Target, the bacterial addiction module toxin RelE: MHRLLFTTQAKKDYEALHGKLKAQVDKGLERICKNPHVGKPLGGELKGSRSERVSSFRIIYRIYEKTVEVLVLVIEHRKSVYGGH

Starting binder, an antibody Fv: VH: DVQLQESGPSLVKPSQTLSLTCSVTGDSITSNYWSWIRKFPGNRLEYMGYVDYDGDTYYNPSLKSRISITRDTSKNQYYLDLNSVTTEDTATYYCANTNGDYWGQGTLVTVSA VL: DIVLTQSPATLSVTPGNSVSLSCRASQSVNDLLHWYQQKSHESPRLLIKAVEFRNSGIPSRFSGSGSGTDFTLSINSVETEDFGMYFCQQSGSLQDTFGGGTKLEIK

A model of the two together, with the target as the first chain:
């Protein structure tokens, strides 16, 4: 069981969620807390981070294993390009 | 507990390749991002790059033509190769996980003729 | 690269007094600003992660604050074991960078 920490941006993202989408994100956060390795590892500017898909959104986070904590960086809509969705 | 230990030569001649090993115990190297960081005389720290759980790498642009980071998952080790060294590469070299939870003790490498 | 400017370069303090160490970023680091302590002949030790979250085993006299590009490490009632180097580090961009450090020394 990992404790959740939120960056300022992630807190803002989370507070903007309502209804069914919020419930789905809450379930995603629960999966991450239970097993933080469920998300897909990321590279580049997001190195050290993982992504967990939730509907059309993703939760980007980092694991601090020594303290049993997960730092949520953003909760954002997955970007898509017309014709490439 | 996770432990990291650097090993390799303490003296390298200019123009040669500096090669270091980080041995990881207590966790699999496929479950984390693993970095190399160096500290120059005068206390300046420089992030050199990382290898991820899939073996993909990122390198500091200032080192990109000279640096290689690789791993051997069967030995639970990852490596730094820095080509064409000069005396300006004299530093203490650290292995660490990318989020900074775990650090090796560091190894001083001197580049001198 | 994001430049982290730490000030002062050296901070002399009598044990028991409180100090603040500054780290200023050349652009936003999205709260991915961390503080490390490094004593002589030791590896860096992560003190504070993501601006404000104390790492495991770090005494409560250490605290972090700030937002945007301006960040502070505060040490209330400095103890003799606290003397050494302090570095800020950002991991909010492709290339991680470190500040130049602040040396905390006995007055």

The site on RelE spanned a strand surface (Leu5, Phe6, Arg62, Tyr64, Glu69, Leu71, Leu73), the Thr7–Gln9 stretch, a helical turn at Glu65–Thr67 and a loop carrying Gly44, Lys47 and Gly48. Binder residues are prefixed H: (heavy) or L: (light) and numbered sequentially along each chain; unprefixed residues are the target's. All structures and binding outcomes here were computed, not measured.

The first variant was H:Tyr53Leu + L:Asn55Asp. The tyrosine, in CDR-H2, had rested on Pro41, and the asparagine, in CDR-L2, had grazed Thr67. Predicted affinity stood above that of the start, making this the current lead. The leucine kept the Pro41 contact, while the aspartate sat near the similarly charged Glu69, so the contacts did not explain the gain.

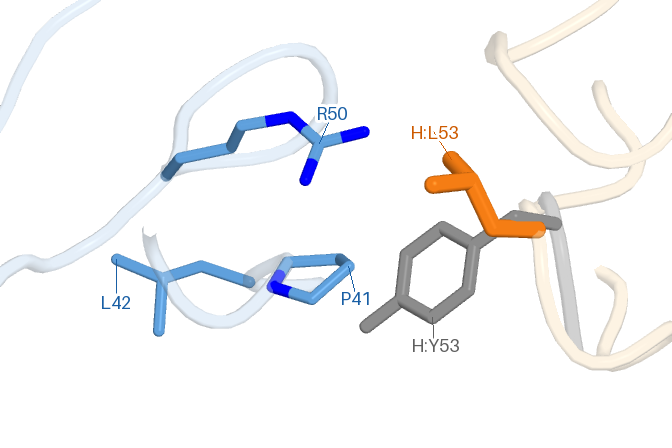
H:Tyr53Leu beside Pro41, Leu42 and Arg50, with the old side chain gray, the new one orange and target residues blue. In every panel, a dashed line is a polar contact in that particular model; only those that persist from model to model count as bonds in the text.

Next came H:Asn32Gln + L:Gln95Arg, in CDR-H1 and CDR-L3, where the old residues had only brushed Glu65 and Lys47, respectively. Modelled binding was essentially unaffected, and the current lead stayed. Both new side chains remained on the fringe, probably too loosely engaged to matter.

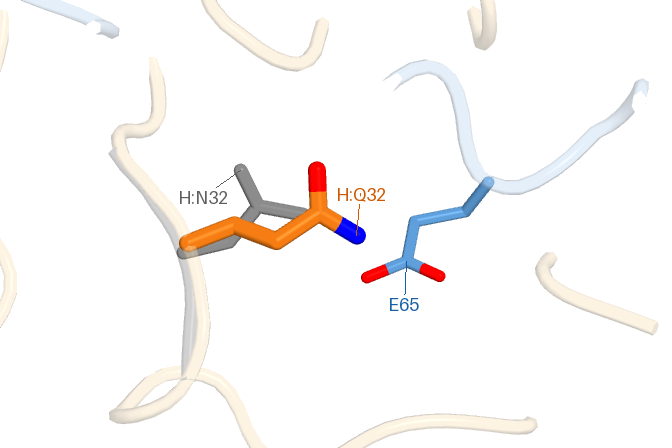
H:Asn32Gln near Glu65.

L:Asp31Tyr + L:Leu32Phe changed neighbors in CDR-L1. The aspartate had lain against Thr7 and hydrogen-bonded to Thr8's backbone and side chain, while the leucine had leaned on Arg62 and Leu73. With these swaps, predicted affinity fell. The variant could not be placed reliably on the target. Losing a hydrogen-bond acceptor or crowding the site with rings could each have been responsible.

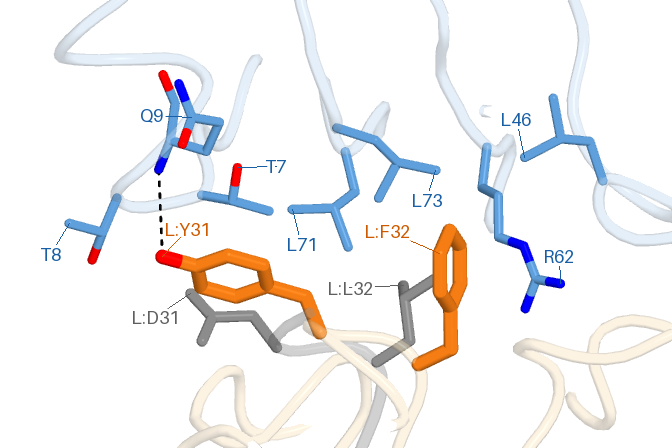
L:Asp31Tyr + L:Leu32Phe with target residues including Thr7, Thr8, Arg62 and Leu73.

In H:Asn99Leu + L:Asp31Asn + L:Asp55Asn, the CDR-H3 asparagine had bonded to the backbones of Gly48 and Ile63 and touched Arg62 and Tyr64. L:Asp31 had held Thr7 and Thr8, and L:Asp55 had sat near Glu69. Computed binding went sharply downward. No dependable structure emerged, so the cost of removing two negative charges could not be separated from that of the heavy-chain swap.

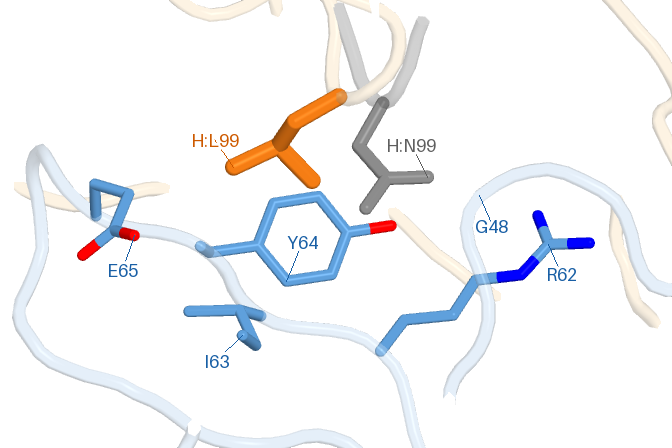
H:Asn99Leu overlaid on the earlier design's pose, near Gly48, Arg62, Ile63 and Tyr64.

H:Asp101Phe replaced a CDR-H3 aspartate that had contacted Tyr64 and Lys66 and bonded to the backbones of Glu65 and Lys66. The predicted hold on the target was firmer, and this became the current lead. The phenylalanine lay against Tyr64 and bonded to Lys66 through its own backbone. Elsewhere, L:Glu52 gained a salt bridge to Lys11, while heavy-chain contacts with Pro41, Ser49 and Arg62 were trimmed. An aromatic ring probably suited Tyr64 better than a carboxylate, which is costly to shield from water.

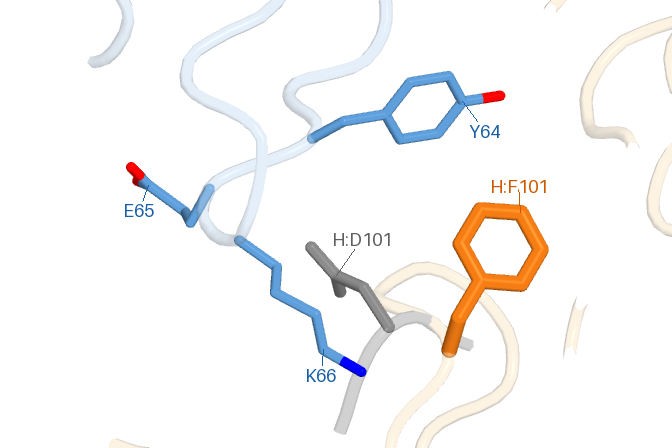
H:Asp101Phe with Tyr64, Glu65 and Lys66.

L:Asn30Gly + L:Asp55Arg + L:Asp96Gly involved all three light-chain CDRs. L:Asn30 had skimmed Thr7, Gln9, Leu73 and Val74, L:Asp55 had grazed Thr67, and L:Asp96 had formed a salt bridge with Lys47. Predicted affinity stood far below the current lead's, and the binding geometry was uncertain. Leaving Lys47 without its partner was a plausible cause, though the glycines may also have loosened their loops.

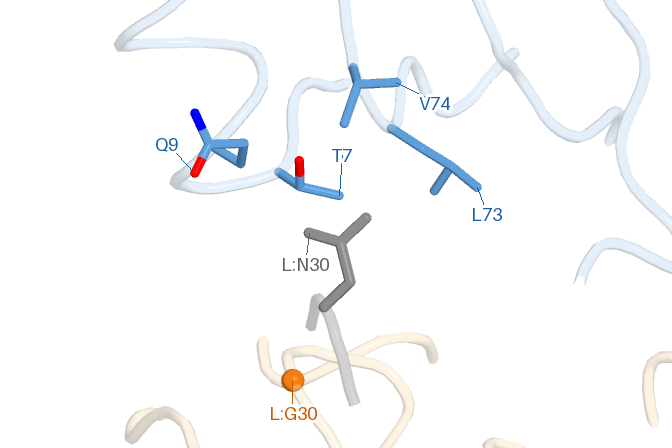
L:Asn30Gly overlaid on the earlier design's pose, near Thr7, Gln9, Leu73 and Val74.

H:Asn99Leu + L:Asp31Glu + L:Ser91Asp followed. In the current lead, H:Asn99 and the CDR-L3 serine had both hydrogen-bonded to Arg62, and L:Asp31 had engaged Thr7 and Thr8. Modelled binding was enhanced, and all three swaps were carried forward.

L:Asp91 now formed a salt bridge with Arg62 while keeping the backbone bond. The longer L:Glu31 retained the Thr8 bonds and reached Gln9's backbone, H:Leu99 settled on Gly48, and the L:Glu52–Lys11 bridge disappeared. Charge pairing and extra reach were likely contributors, though neither was isolated. H:Asn99Leu had also appeared in a much weaker variant, so its companions evidently mattered.

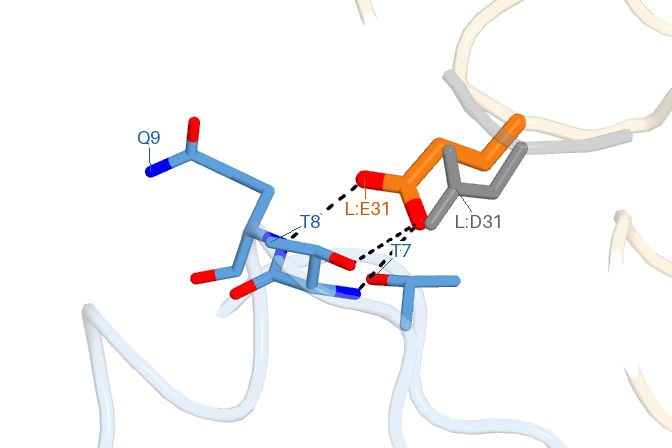
L:Asp31Glu with Thr7, Thr8 and Gln9.

L:Asn30Tyr + L:Leu32Ile replaced an asparagine at the edge of Leu73 and the leucine resting on Arg62 and Leu73. Computed affinity fell steeply, leaving no trustworthy pose. Isoleucine branches closer to the backbone than leucine and may have fitted poorly, or the tyrosine may have been too bulky.

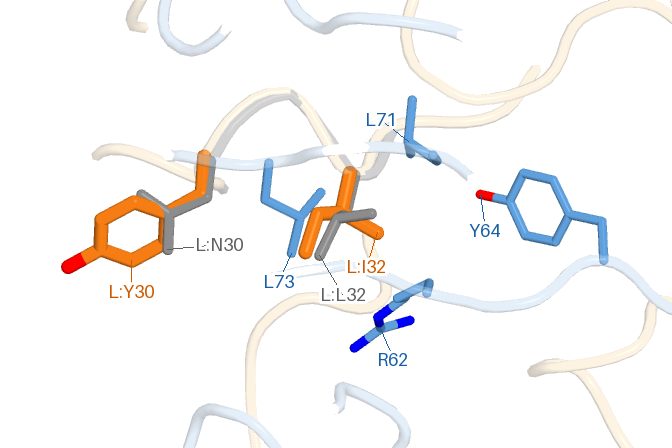
L:Asn30Tyr + L:Leu32Ile with Arg62, Tyr64, Leu71 and Leu73.

H:Phe101Ala exchanged the ring lying on Tyr64 for a methyl group. The predicted direction for binding was strongly downward. Alanine bonded to Lys66 through its backbone but no longer covered Tyr64. L:Ala50 lost Leu71 and L:Asp91 lost its backbone bond to Arg62, and new heavy-chain contacts with Leu42, Lys47 and Gly48 did not compensate. Together with H:Asp101Phe, this single swap pointed to the value of a large nonpolar surface against Tyr64.

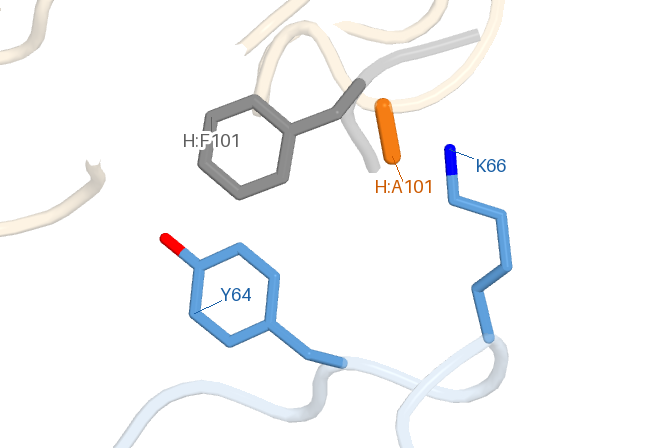
H:Phe101Ala with Tyr64 and Lys66.

In H:Tyr102Trp + L:Glu31Asp + L:Asp96Tyr, the CDR-H3 tyrosine had rested on Lys66, the glutamate had spanned Thr7–Gln9, and the aspartate had paired with Lys47. The modelled hold was far looser than the current lead's. The tryptophan contacted Glu65 instead, and L:Asp31 fell short of Gln9. L:Tyr96 traded the salt bridge for a bond to Lys47's backbone, while L:Ser93 lost its own bond to that lysine. Weaker anchoring of Lys47 probably contributed.

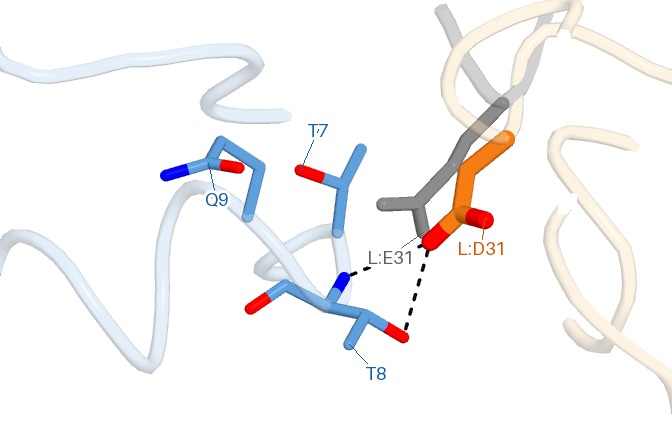
L:Glu31Asp with Thr7, Thr8 and Gln9.

L:Leu32Asp + L:Phe53Tyr altered the leucine on Arg62 and Leu73 and a CDR-L2 phenylalanine on Leu5. Expected affinity stood far below the current lead's, with no reliable complex to inspect. Although Arg62 offered a positive charge nearby, both swaps brought polar groups toward target leucines, which was probably unfavorable.

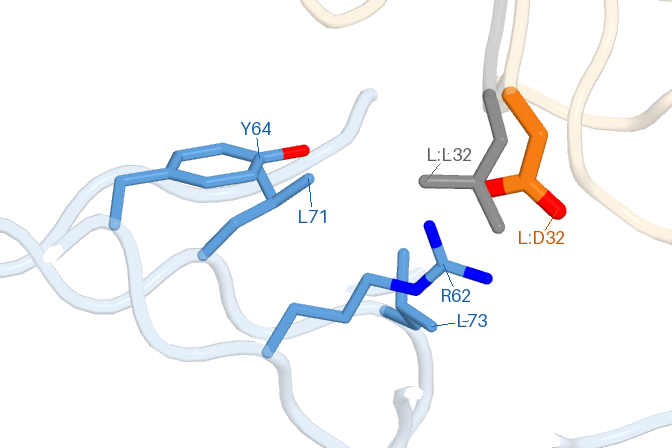
L:Leu32Asp overlaid on the earlier design's pose, near Arg62, Tyr64, Leu71 and Leu73.

H:Leu99Phe + L:Phe53Asn + L:Leu94Phe changed residues that had touched Gly48, Leu5 and Gly44, respectively; L:Leu94's backbone had also bonded to Lys47. Predicted binding was greatly diminished. Those contacts all survived, H:Phe99 added Lys47 and Arg62, and L:Lys49 gained Thr67, although L:Glu31 lost its Gln9 bond. The contacts did not readily explain so large a drop.

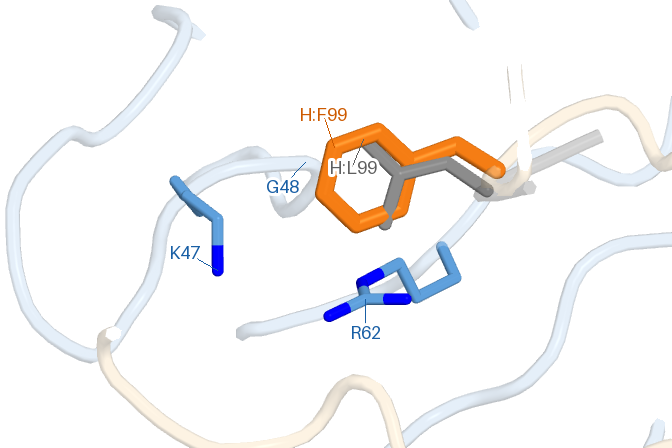
H:Leu99Phe with Lys47, Gly48 and Arg62.

L:Leu32Met + L:Phe53Glu again replaced the leucine on Arg62 and Leu73 and the ring on Leu5. Computed affinity fell a long way, and the binder's placement was unresolved. A charge beside Leu5 may have been costly, and flexible methionine may not have reproduced leucine's fit.

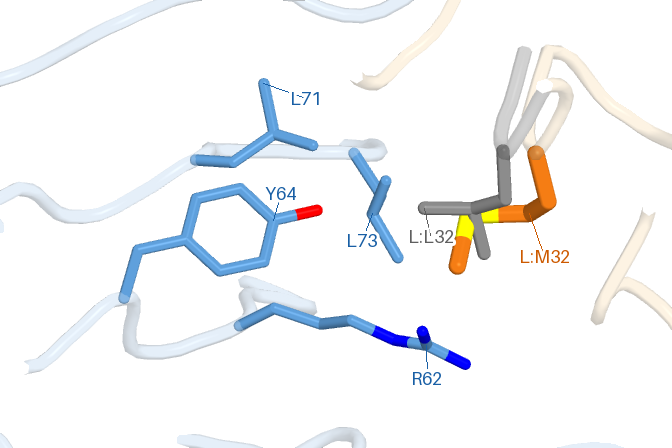
L:Leu32Met overlaid on the earlier design's pose, near Arg62, Tyr64, Leu71 and Leu73.

In L:Asn30Asp + L:Lys49Glu + L:Asp91Leu, the asparagine had brushed Leu73, the framework lysine had lain on Tyr64 and paired with Glu69, and the aspartate had paired with Arg62. Modelled binding moved sharply downward. No credible pose resulted, but the swaps presumably broke both salt bridges and set an acid against Glu69.

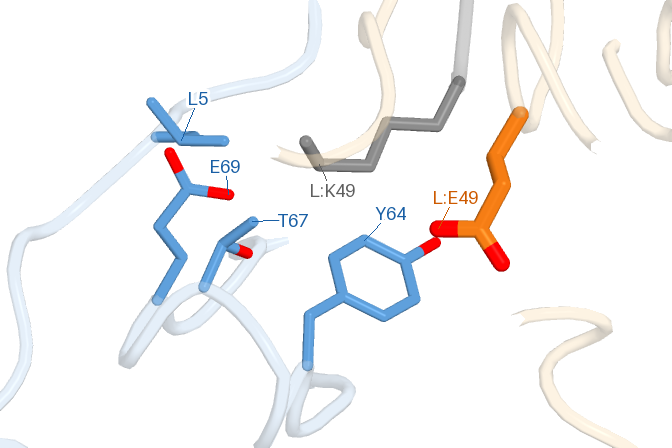
L:Lys49Glu overlaid on the earlier design's pose, near Leu5, Tyr64, Thr67 and Glu69.

H:Asp56Asn + L:Glu52Gln turned two acids into amides. The CDR-H2 aspartate had made no lasting target contact, and the CDR-L2 glutamate had grazed Thr8. The predicted hold was firmer, and this became the current lead. H:Asn56 still lacked a steady partner and L:Gln52 only skimmed Phe6 and Thr8, so direct contacts explained little. Reduced negative charge may have helped.

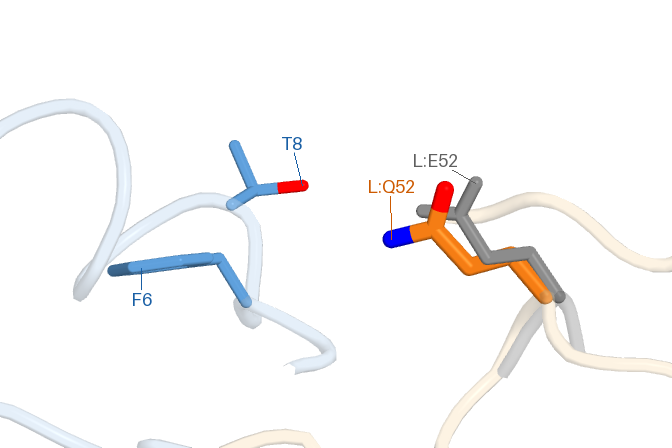
L:Glu52Gln with Phe6 and Thr8.

That variant was the best overall, with predicted binding far better than the start's. It carried H:Tyr53Leu + H:Asp56Asn + H:Asn99Leu + H:Asp101Phe + L:Asp31Glu + L:Glu52Gln + L:Asn55Asp + L:Ser91Asp.

Final binder: VH: DVQLQESGPSLVKPSQTLSLTCSVTGDSITSNYWSWIRKFPGNRLEYMGYVDLDGNTYYNPSLKSRISITRDTSKNQYYLDLNSVTTEDTATYYCANTLGFYWGQGTLVTVSA VL: DIVLTQSPATLSVTPGNSVSLSCRASQSVNELLHWYQQKSHESPRLLIKAVQFRDSGIPSRFSGSGSGTDFTLSINSVETEDFGMYFCQQDGSLQDTFGGGTKLEIK

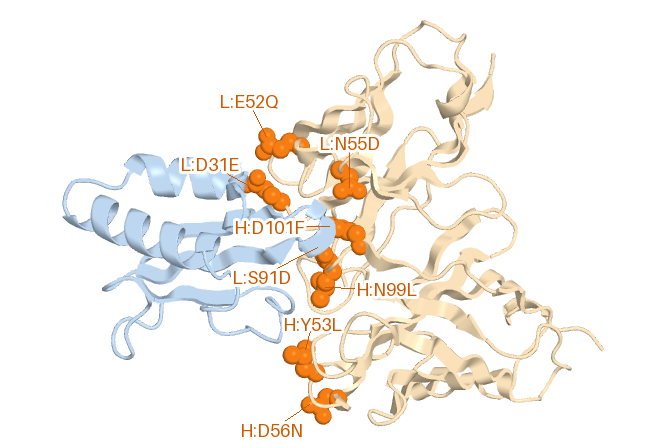
The whole final complex, with the target pale blue, the binder pale orange and side chains that differ from the start as orange spheres.

Overall, the predictions favored nonpolar cover for the target's strands, flanked by matched charges. The clearest evidence was for phenylalanine at H:101 against Tyr64, since single swaps isolated it. Combined swaps suggested keeping L:Leu32 on Arg62 and Leu73, L:Phe53 on Leu5, and a glutamate at L:31 to reach the Thr8–Gln9 backbone. The favored charge pairs were L:Asp91 with Arg62, L:Asp96 with Lys47 and L:Lys49 with Glu69.

The predictions disfavored shrinking H:101 to alanine, as well as combinations that removed those salt bridges, made L:53 more polar or replaced L:Leu32, even with another hydrophobic residue.